Nanobody variants against a Rhodoferax DUF1488 family protein

Target, a DUF1488 family protein from Rhodoferax: MTDLAIENIRIDAEIGDGVLFTTDVHGVSLRFFVSRQTLGDLERSFLADNHDMLASFERQRDKVKRAVLTTLKFGTSHNITFLQADFFH

Starting nanobody binder, numbered sequentially along the chain: QVQLQESGGGLVQPGSSLRLSCAASGFTFENYFMHWVRQAPGKGPEWVSIISGRNGLANYATSVKGRFSISRDNPSKTLYLQMNSLRPEDSAVYYCARPAFFLSSGGLKYEIDYRGQGTQVTVSS

All structures and binding changes here are computed predictions rather than experimental observations.

Q: Would the binder edit Asn59→Met hurt how it sticks to the target?

A: Yes, it is predicted to hurt, so Asn59 stays. This CDR2 residue hydrogen-bonds to the backbone of target His26, a role methionine's side chain is poorly suited to. The variant cannot be placed reliably, so that explanation is an inference.

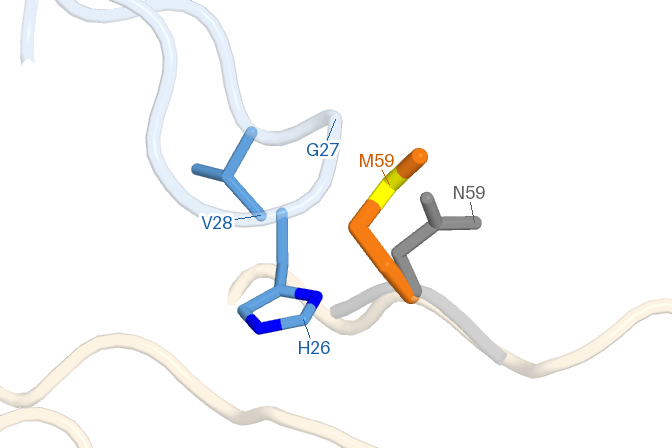
Asn59→Met laid onto the earlier pose, with the old side chain gray, the new one orange, and target His26, Gly27 and Val28 blue. Each close-up shows one of several predicted models, with close polar atoms joined by dashes; the description keeps to bonds found in a majority of the models.

Q: Is Lys109→Tyr predicted to strengthen or weaken binding?

A: It is predicted to strengthen it, giving the best design so far. This CDR3 position gives up a salt bridge to target Asp3, but now lies against Thr2 as well as Met1 and Asp3. A broad ring may suit the target's N-terminal stretch, and new contacts also appear in CDR1 and CDR2.

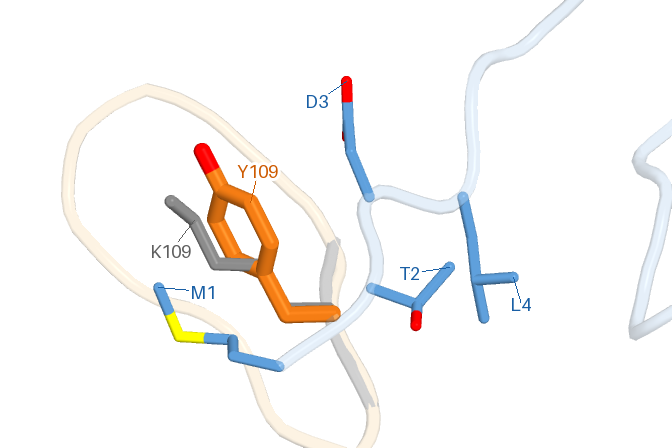
Lys109→Tyr beside target Met1, Thr2, Asp3 and Leu4.

Q: Should the combination of Arg54→Glu, Tyr109→Glu and Tyr110→Thr be avoided?

A: Yes, predicted binding drops, and none is kept. The binder shifts, and Glu54 hydrogen-bonds to target His78 and Asn79. However, Glu109 finds no steady partner, and position 110 loses target Thr2, Leu4 and Val25. These CDR3 losses probably outweigh the gains.

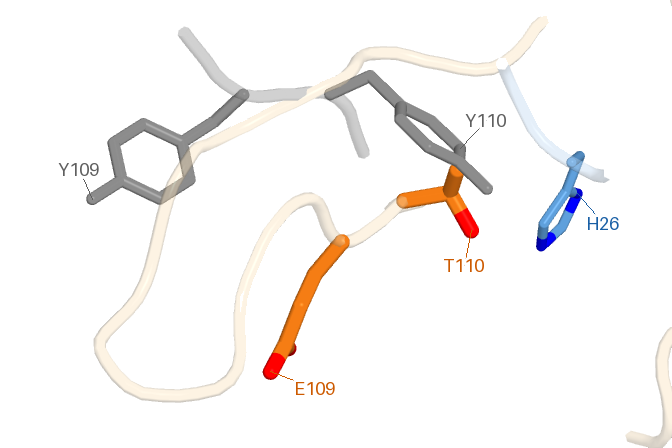
Tyr110→Thr and Tyr109→Glu near target His26, with the old binder laid onto the new pose.

Q: Do Ser52→Thr, Pro99→Leu and Gly107→Ser leave binding intact?

A: Yes, they are predicted to improve it, and all three carry forward. Thr52 in CDR2 only grazes target Val28, Leu30 and Thr76, while Leu99 and Ser107 in CDR3 brush target Val25 and Lys65, respectively. Such faint contacts do not explain the gain.

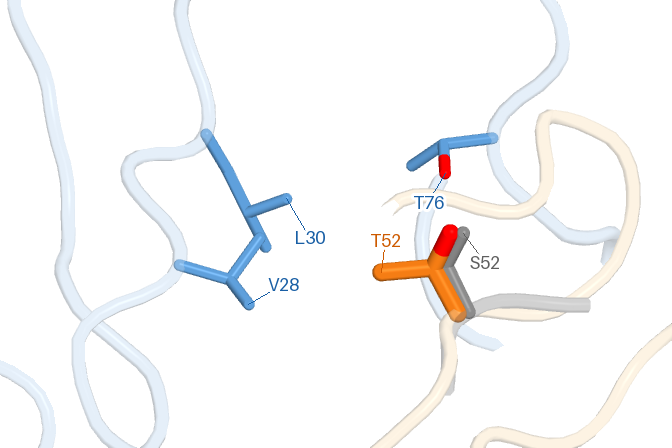
Ser52→Thr beside target Val28, Leu30 and Thr76.

Q: Would Phe33→Leu hurt binding?

A: Yes, it is expected to, so Phe33 remains. Its CDR1 ring spans target Val25 and Leu30, whereas leucine reaches only Val25. The smaller side chain seems to cover these hydrophobic strand residues less well.

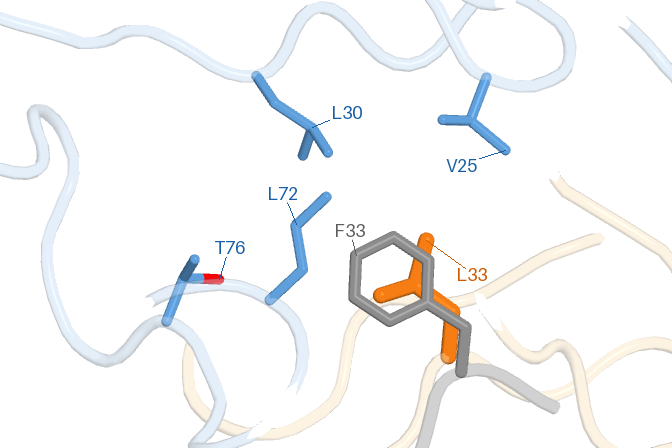
Phe33→Leu with target Val25, Leu30, Leu72 and Thr76.

Q: Are Ala58→Ile and Tyr110→His together predicted to strengthen or weaken binding?

A: Neither; predicted binding stays about the same, and they are not adopted. Position 58 only skims target Val28 either way. His110 loses target His26 but keeps the backbone hydrogen bond to Thr2 and the packing against Thr2, Leu4 and Val25, suggesting that its ring does much of tyrosine's job.

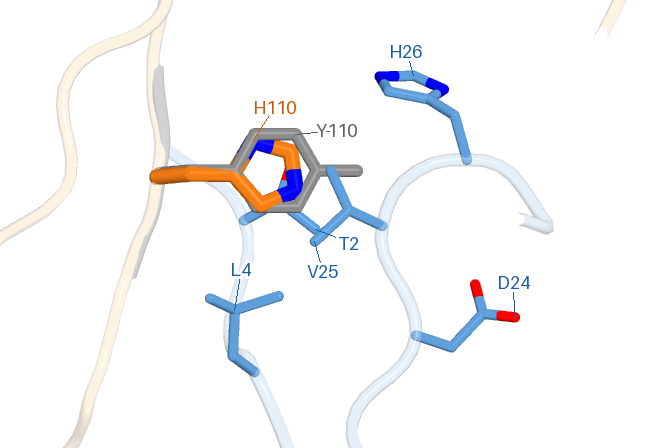
Tyr110→His with target Thr2, Leu4, Val25 and His26.

Q: Should Phe102→Tyr with Ser107→Thr be avoided?

A: No, the pair boosts predicted binding and joins the best design so far. Thr107, with its extra methyl group, rests against target Asp3, while position 102 still only grazes target Leu69. Binder Gly53 and Tyr110 gain hydrogen bonds to the target backbone at Gly75 and His26. This step cannot show which edit matters more.

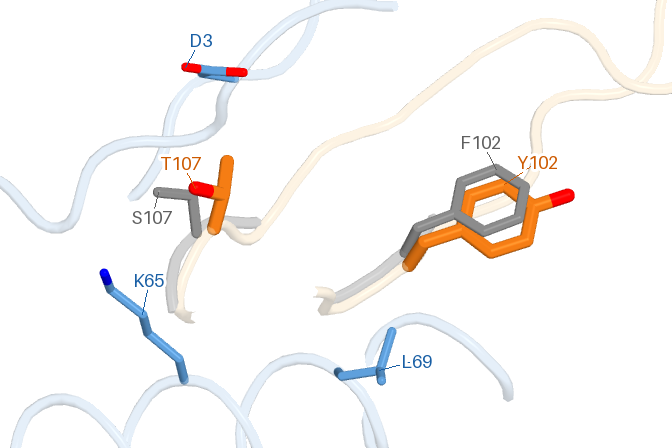
Ser107→Thr and Phe102→Tyr with target Asp3, Lys65 and Leu69.

Q: Do Thr107→Lys and Tyr110→Ser leave binding intact?

A: No, they impair modelled binding and are dropped. Lys107 forms a salt bridge with target Asp3, but Ser110 retains only the backbone bond to target Thr2. The new charge pair apparently cannot make up for the missing ring.

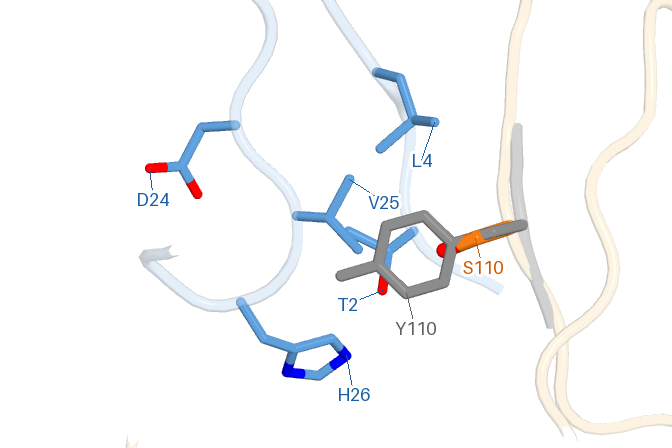
Tyr110→Ser with target Thr2, Leu4, Val25 and His26.

Q: Would Phe33→Tyr hurt the binder's grip?

A: No, the prediction is no real effect, and Phe33 is retained. Both rings cover target Val25, Leu30, Gly75 and Thr76. Tyrosine adds a hydrogen bond to Thr76, perhaps offset by binder Tyr110 losing its packing against target His26.

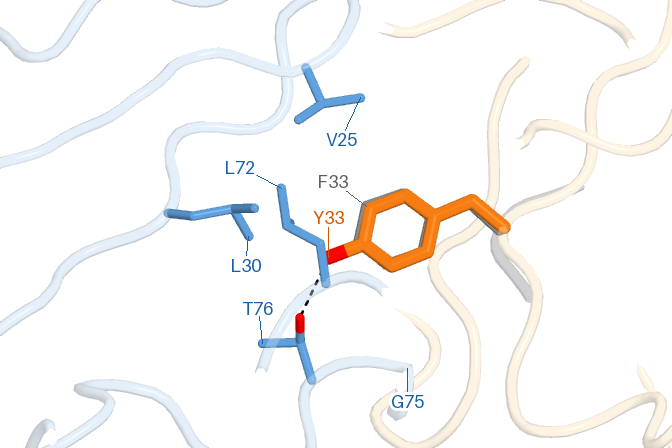
Phe33→Tyr with target Val25, Leu30, Gly75 and Thr76.

Q: Is Phe101→Thr predicted to strengthen or weaken binding?

A: It is predicted to weaken it greatly, so Phe101 stays. This CDR3 ring sits among target Leu4, Val25 and Leu72, where a loop, a strand and a helix meet. Small, polar threonine probably cannot fill that hydrophobic patch, though the variant has no dependable modelled position.

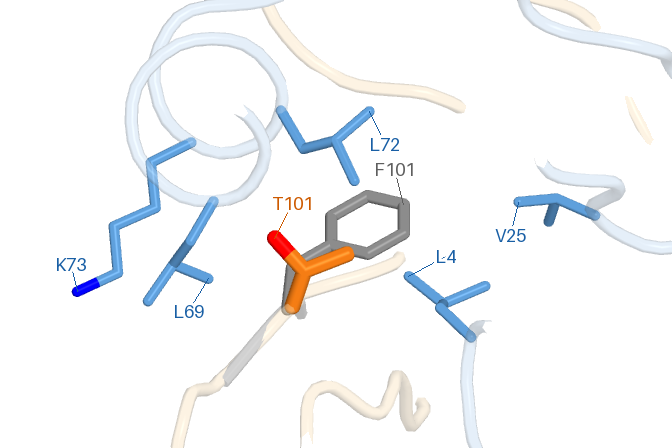
Phe101→Thr with target Leu4, Val25 and Leu72.

Q: Should Tyr110→Asn be avoided?

A: Yes, computed binding falls, and tyrosine is kept. Asparagine hydrogen-bonds to the backbone of target Thr2 but loses the packing against Thr2, Leu4, Val25 and His26, along with the bonds to His26. This step isolates position 110 and suggests that polar contacts alone cannot replace the ring.

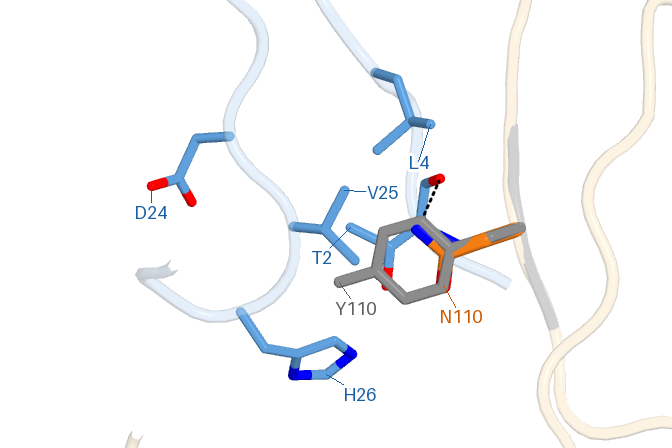
Tyr110→Asn with target Thr2, Leu4, Val25 and His26.

Q: Do Asn31→Ile and Tyr110→Asn leave binding intact?

A: No, predicted binding suffers, and both are set aside. Ile31 in CDR1 touches target Phe74 and Gly75 but lacks Asn31's backbone bond to Gly75. Asn110 sheds the same contacts as before and is unfavorable alone, so isoleucine's share is unclear.

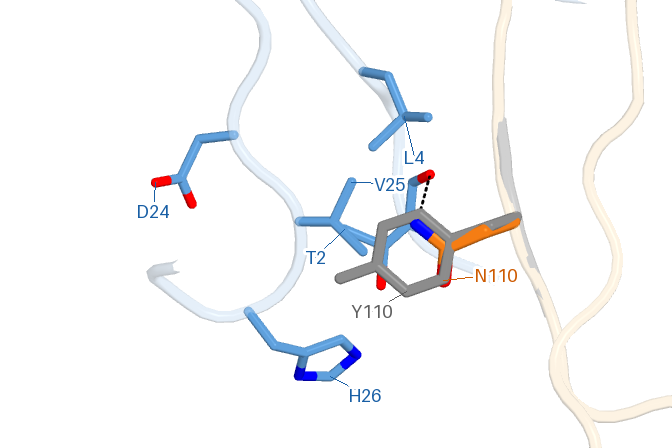
Tyr110→Asn beside target Thr2, Leu4, Asp24, Val25 and His26.

Q: Would Asn59→Leu, Phe101→Leu and Tyr102→Trp hurt binding?

A: Yes, they are predicted to hurt badly, and none carries forward. No trustworthy placement emerges. Plausible costs are Asn59's hydrogen bond to target His26 and Phe101's fit against target Leu4, Val25 and Leu72. Tyr102 has little contact to lose, though tryptophan adds bulk.

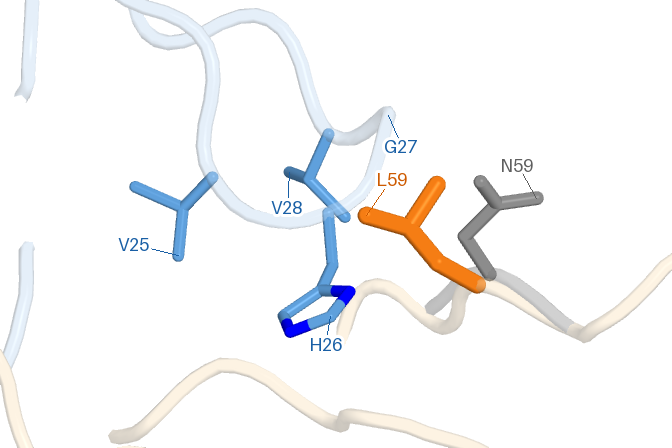
Asn59→Leu laid onto the earlier pose, near target Val25, His26, Gly27 and Val28.

Q: Are Asn31→Glu and Asn55→Arg predicted to strengthen or weaken binding?

A: They are predicted to weaken it, so both asparagines remain. Glu31 loses the backbone bond to target Gly75. Arg55 in CDR2 bonds to target Ser77, replacing Asn55's bonds to Thr76 and His78. Long, charged side chains may fit less neatly along this target loop.

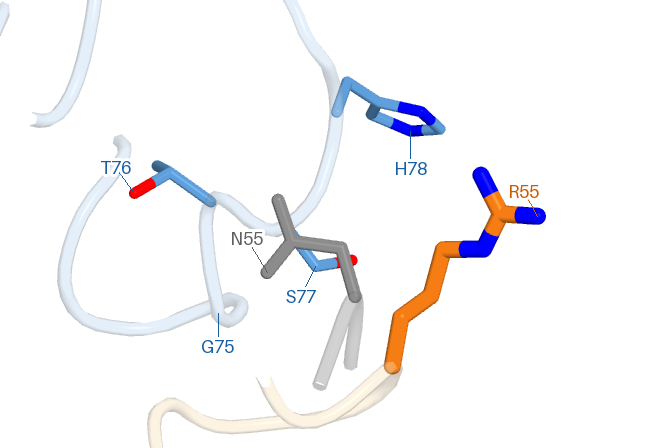
Asn55→Arg with target Gly75, Thr76, Ser77 and His78.

Q: Should the combination of Gly56→Met, Leu103→Glu and Tyr110→Ala be avoided?

A: Yes, predicted binding drops sharply, and the best design so far stands. Position 56 has no lasting contact either way. Glu103 gives up leucine's packing against target Lys65 and Arg66, while Ala110 keeps only target Leu4 and the backbone bond to Thr2. Both CDR3 losses could contribute.

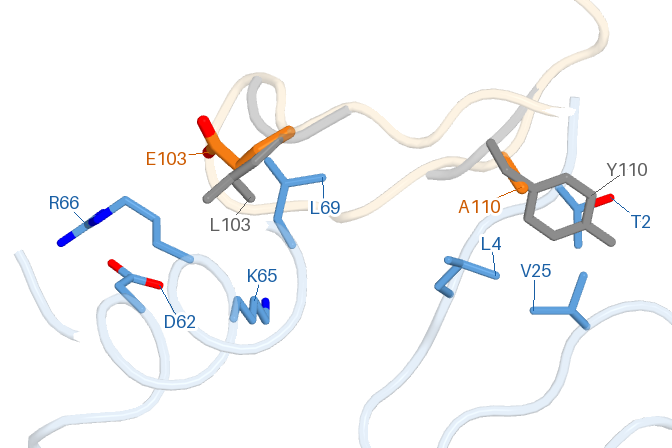
Tyr110→Ala and Leu103→Glu with target Thr2, Leu4, Lys65, Arg66 and Leu69.

Q: Do Phe101→Arg and Tyr110→Trp leave binding intact?

A: No, they severely impair predicted binding and are discarded. The variant's position is uncertain, but arginine would bring a charge to target Leu4, Val25 and Leu72, which is probably costly. Whether tryptophan alone could replace Tyr110 remains open.

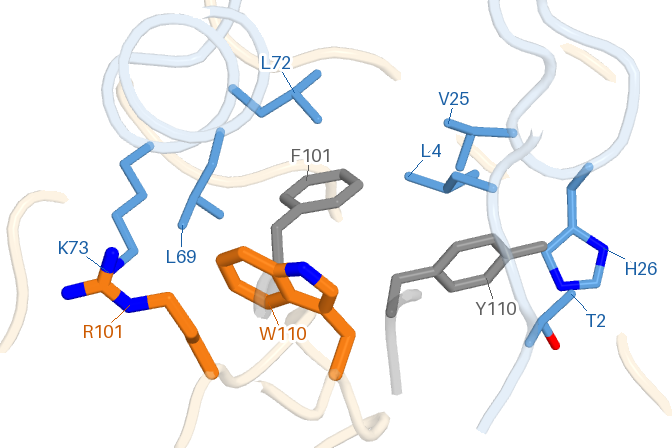
Tyr110→Trp and Phe101→Arg laid onto the earlier pose, near target Leu4, Val25, His26 and Leu72.

Q: Would Leu103→Glu alone hurt binding?

A: Yes, the predicted loss is large, so Leu103 stays. Leucine lies against Lys65 and Arg66 on the target helix. Despite their positive charges, glutamate forms no salt bridge and merely brushes target Leu69. The site seems to reward nonpolar packing along those side chains' carbon stems.

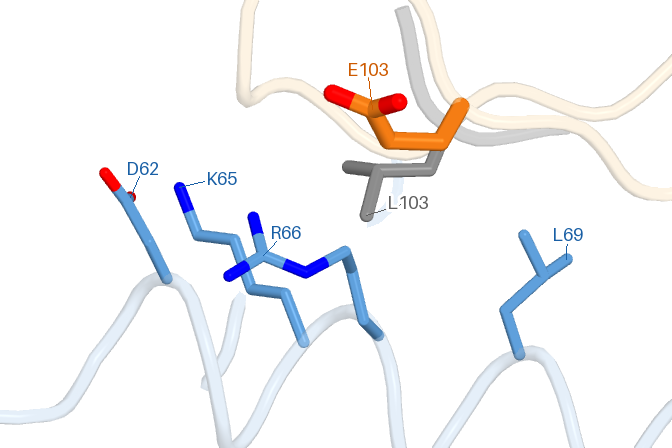
Leu103→Glu with target Asp62, Lys65, Arg66 and Leu69.

Q: Are Leu99→Val, Thr107→Ser and Tyr110→Arg predicted to strengthen or weaken binding?

A: They are predicted to weaken it greatly, and none is kept. The complex cannot be modelled with confidence. Removing Tyr110's ring from target Leu4 and Val25 is a likely cost, and Thr107's contact with target Asp3 may also suffer.

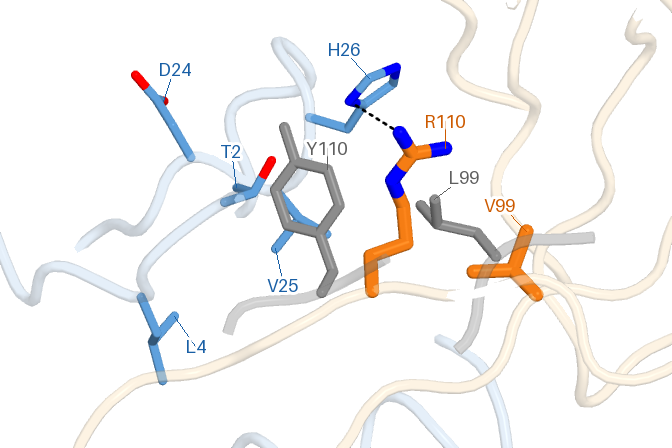
Tyr110→Arg and Leu99→Val with target Thr2, Leu4, Val25 and His26.

Q: Should Ile50→Leu with Tyr110→Ile be avoided?

A: Yes, modelled binding falls steeply, and neither is adopted. Leu50 in CDR2 keeps target Val25 but trades His26 for Val28. Ile110 holds target Thr2 and Leu4 but loses Val25 and His26. Hydrophobic character alone seems insufficient here without a matching shape.

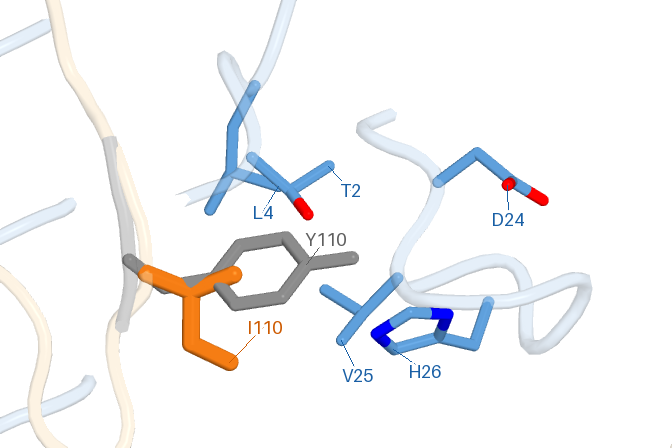
Tyr110→Ile with target Thr2, Leu4, Val25 and His26.

The best design overall carries Ser52→Thr, Pro99→Leu, Phe102→Tyr, Gly107→Thr and Lys109→Tyr. It is predicted to bind far better than the start, with a confidently modelled interface.

Its sequence: QVQLQESGGGLVQPGSSLRLSCAASGFTFENYFMHWVRQAPGKGPEWVSIITGRNGLANYATSVKGRFSISRDNPSKTLYLQMNSLRPEDSAVYYCARLAFYLSSGTLYYEIDYRGQGTQVTVSS

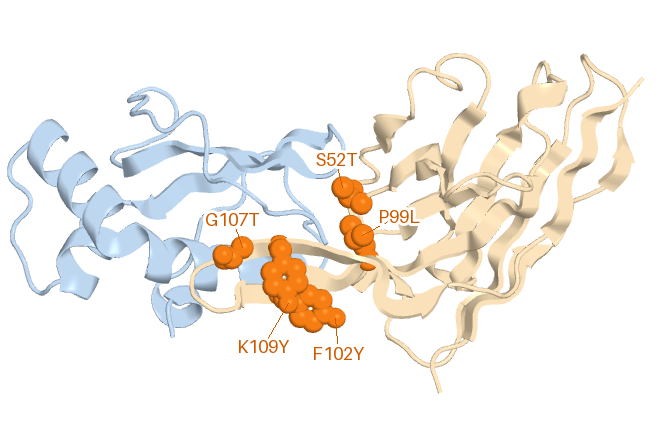
The whole final complex, with the target pale blue, the binder pale orange and side chains that differ from the start as orange spheres.

The predictions favor a binder that covers the target's hydrophobic patch around Leu4, Val25, Leu30 and Leu72 with aromatic rings: phenylalanine at binder position 101, phenylalanine or tyrosine at 33, and tyrosine at 110, where histidine appears tolerable. Binder Leu103 and Leu108 supply nonpolar packing against the target helix. Along the target's N-terminus, binder Leu108 and Tyr110 make backbone hydrogen bonds, and tyrosine is favored over lysine at 109. Short polar side chains, as in binder Asn31, Asn55 and Asn59, appear to suit the target loops around Gly75 and His26. Binder Thr52, Leu99, Tyr102 and Thr107 are supported only as parts of combined edits.

The predictions argue against giving up the rings at binder positions 33, 101 and 110, putting methionine at 59, or placing glutamate at 103 simply because the target is positively charged nearby.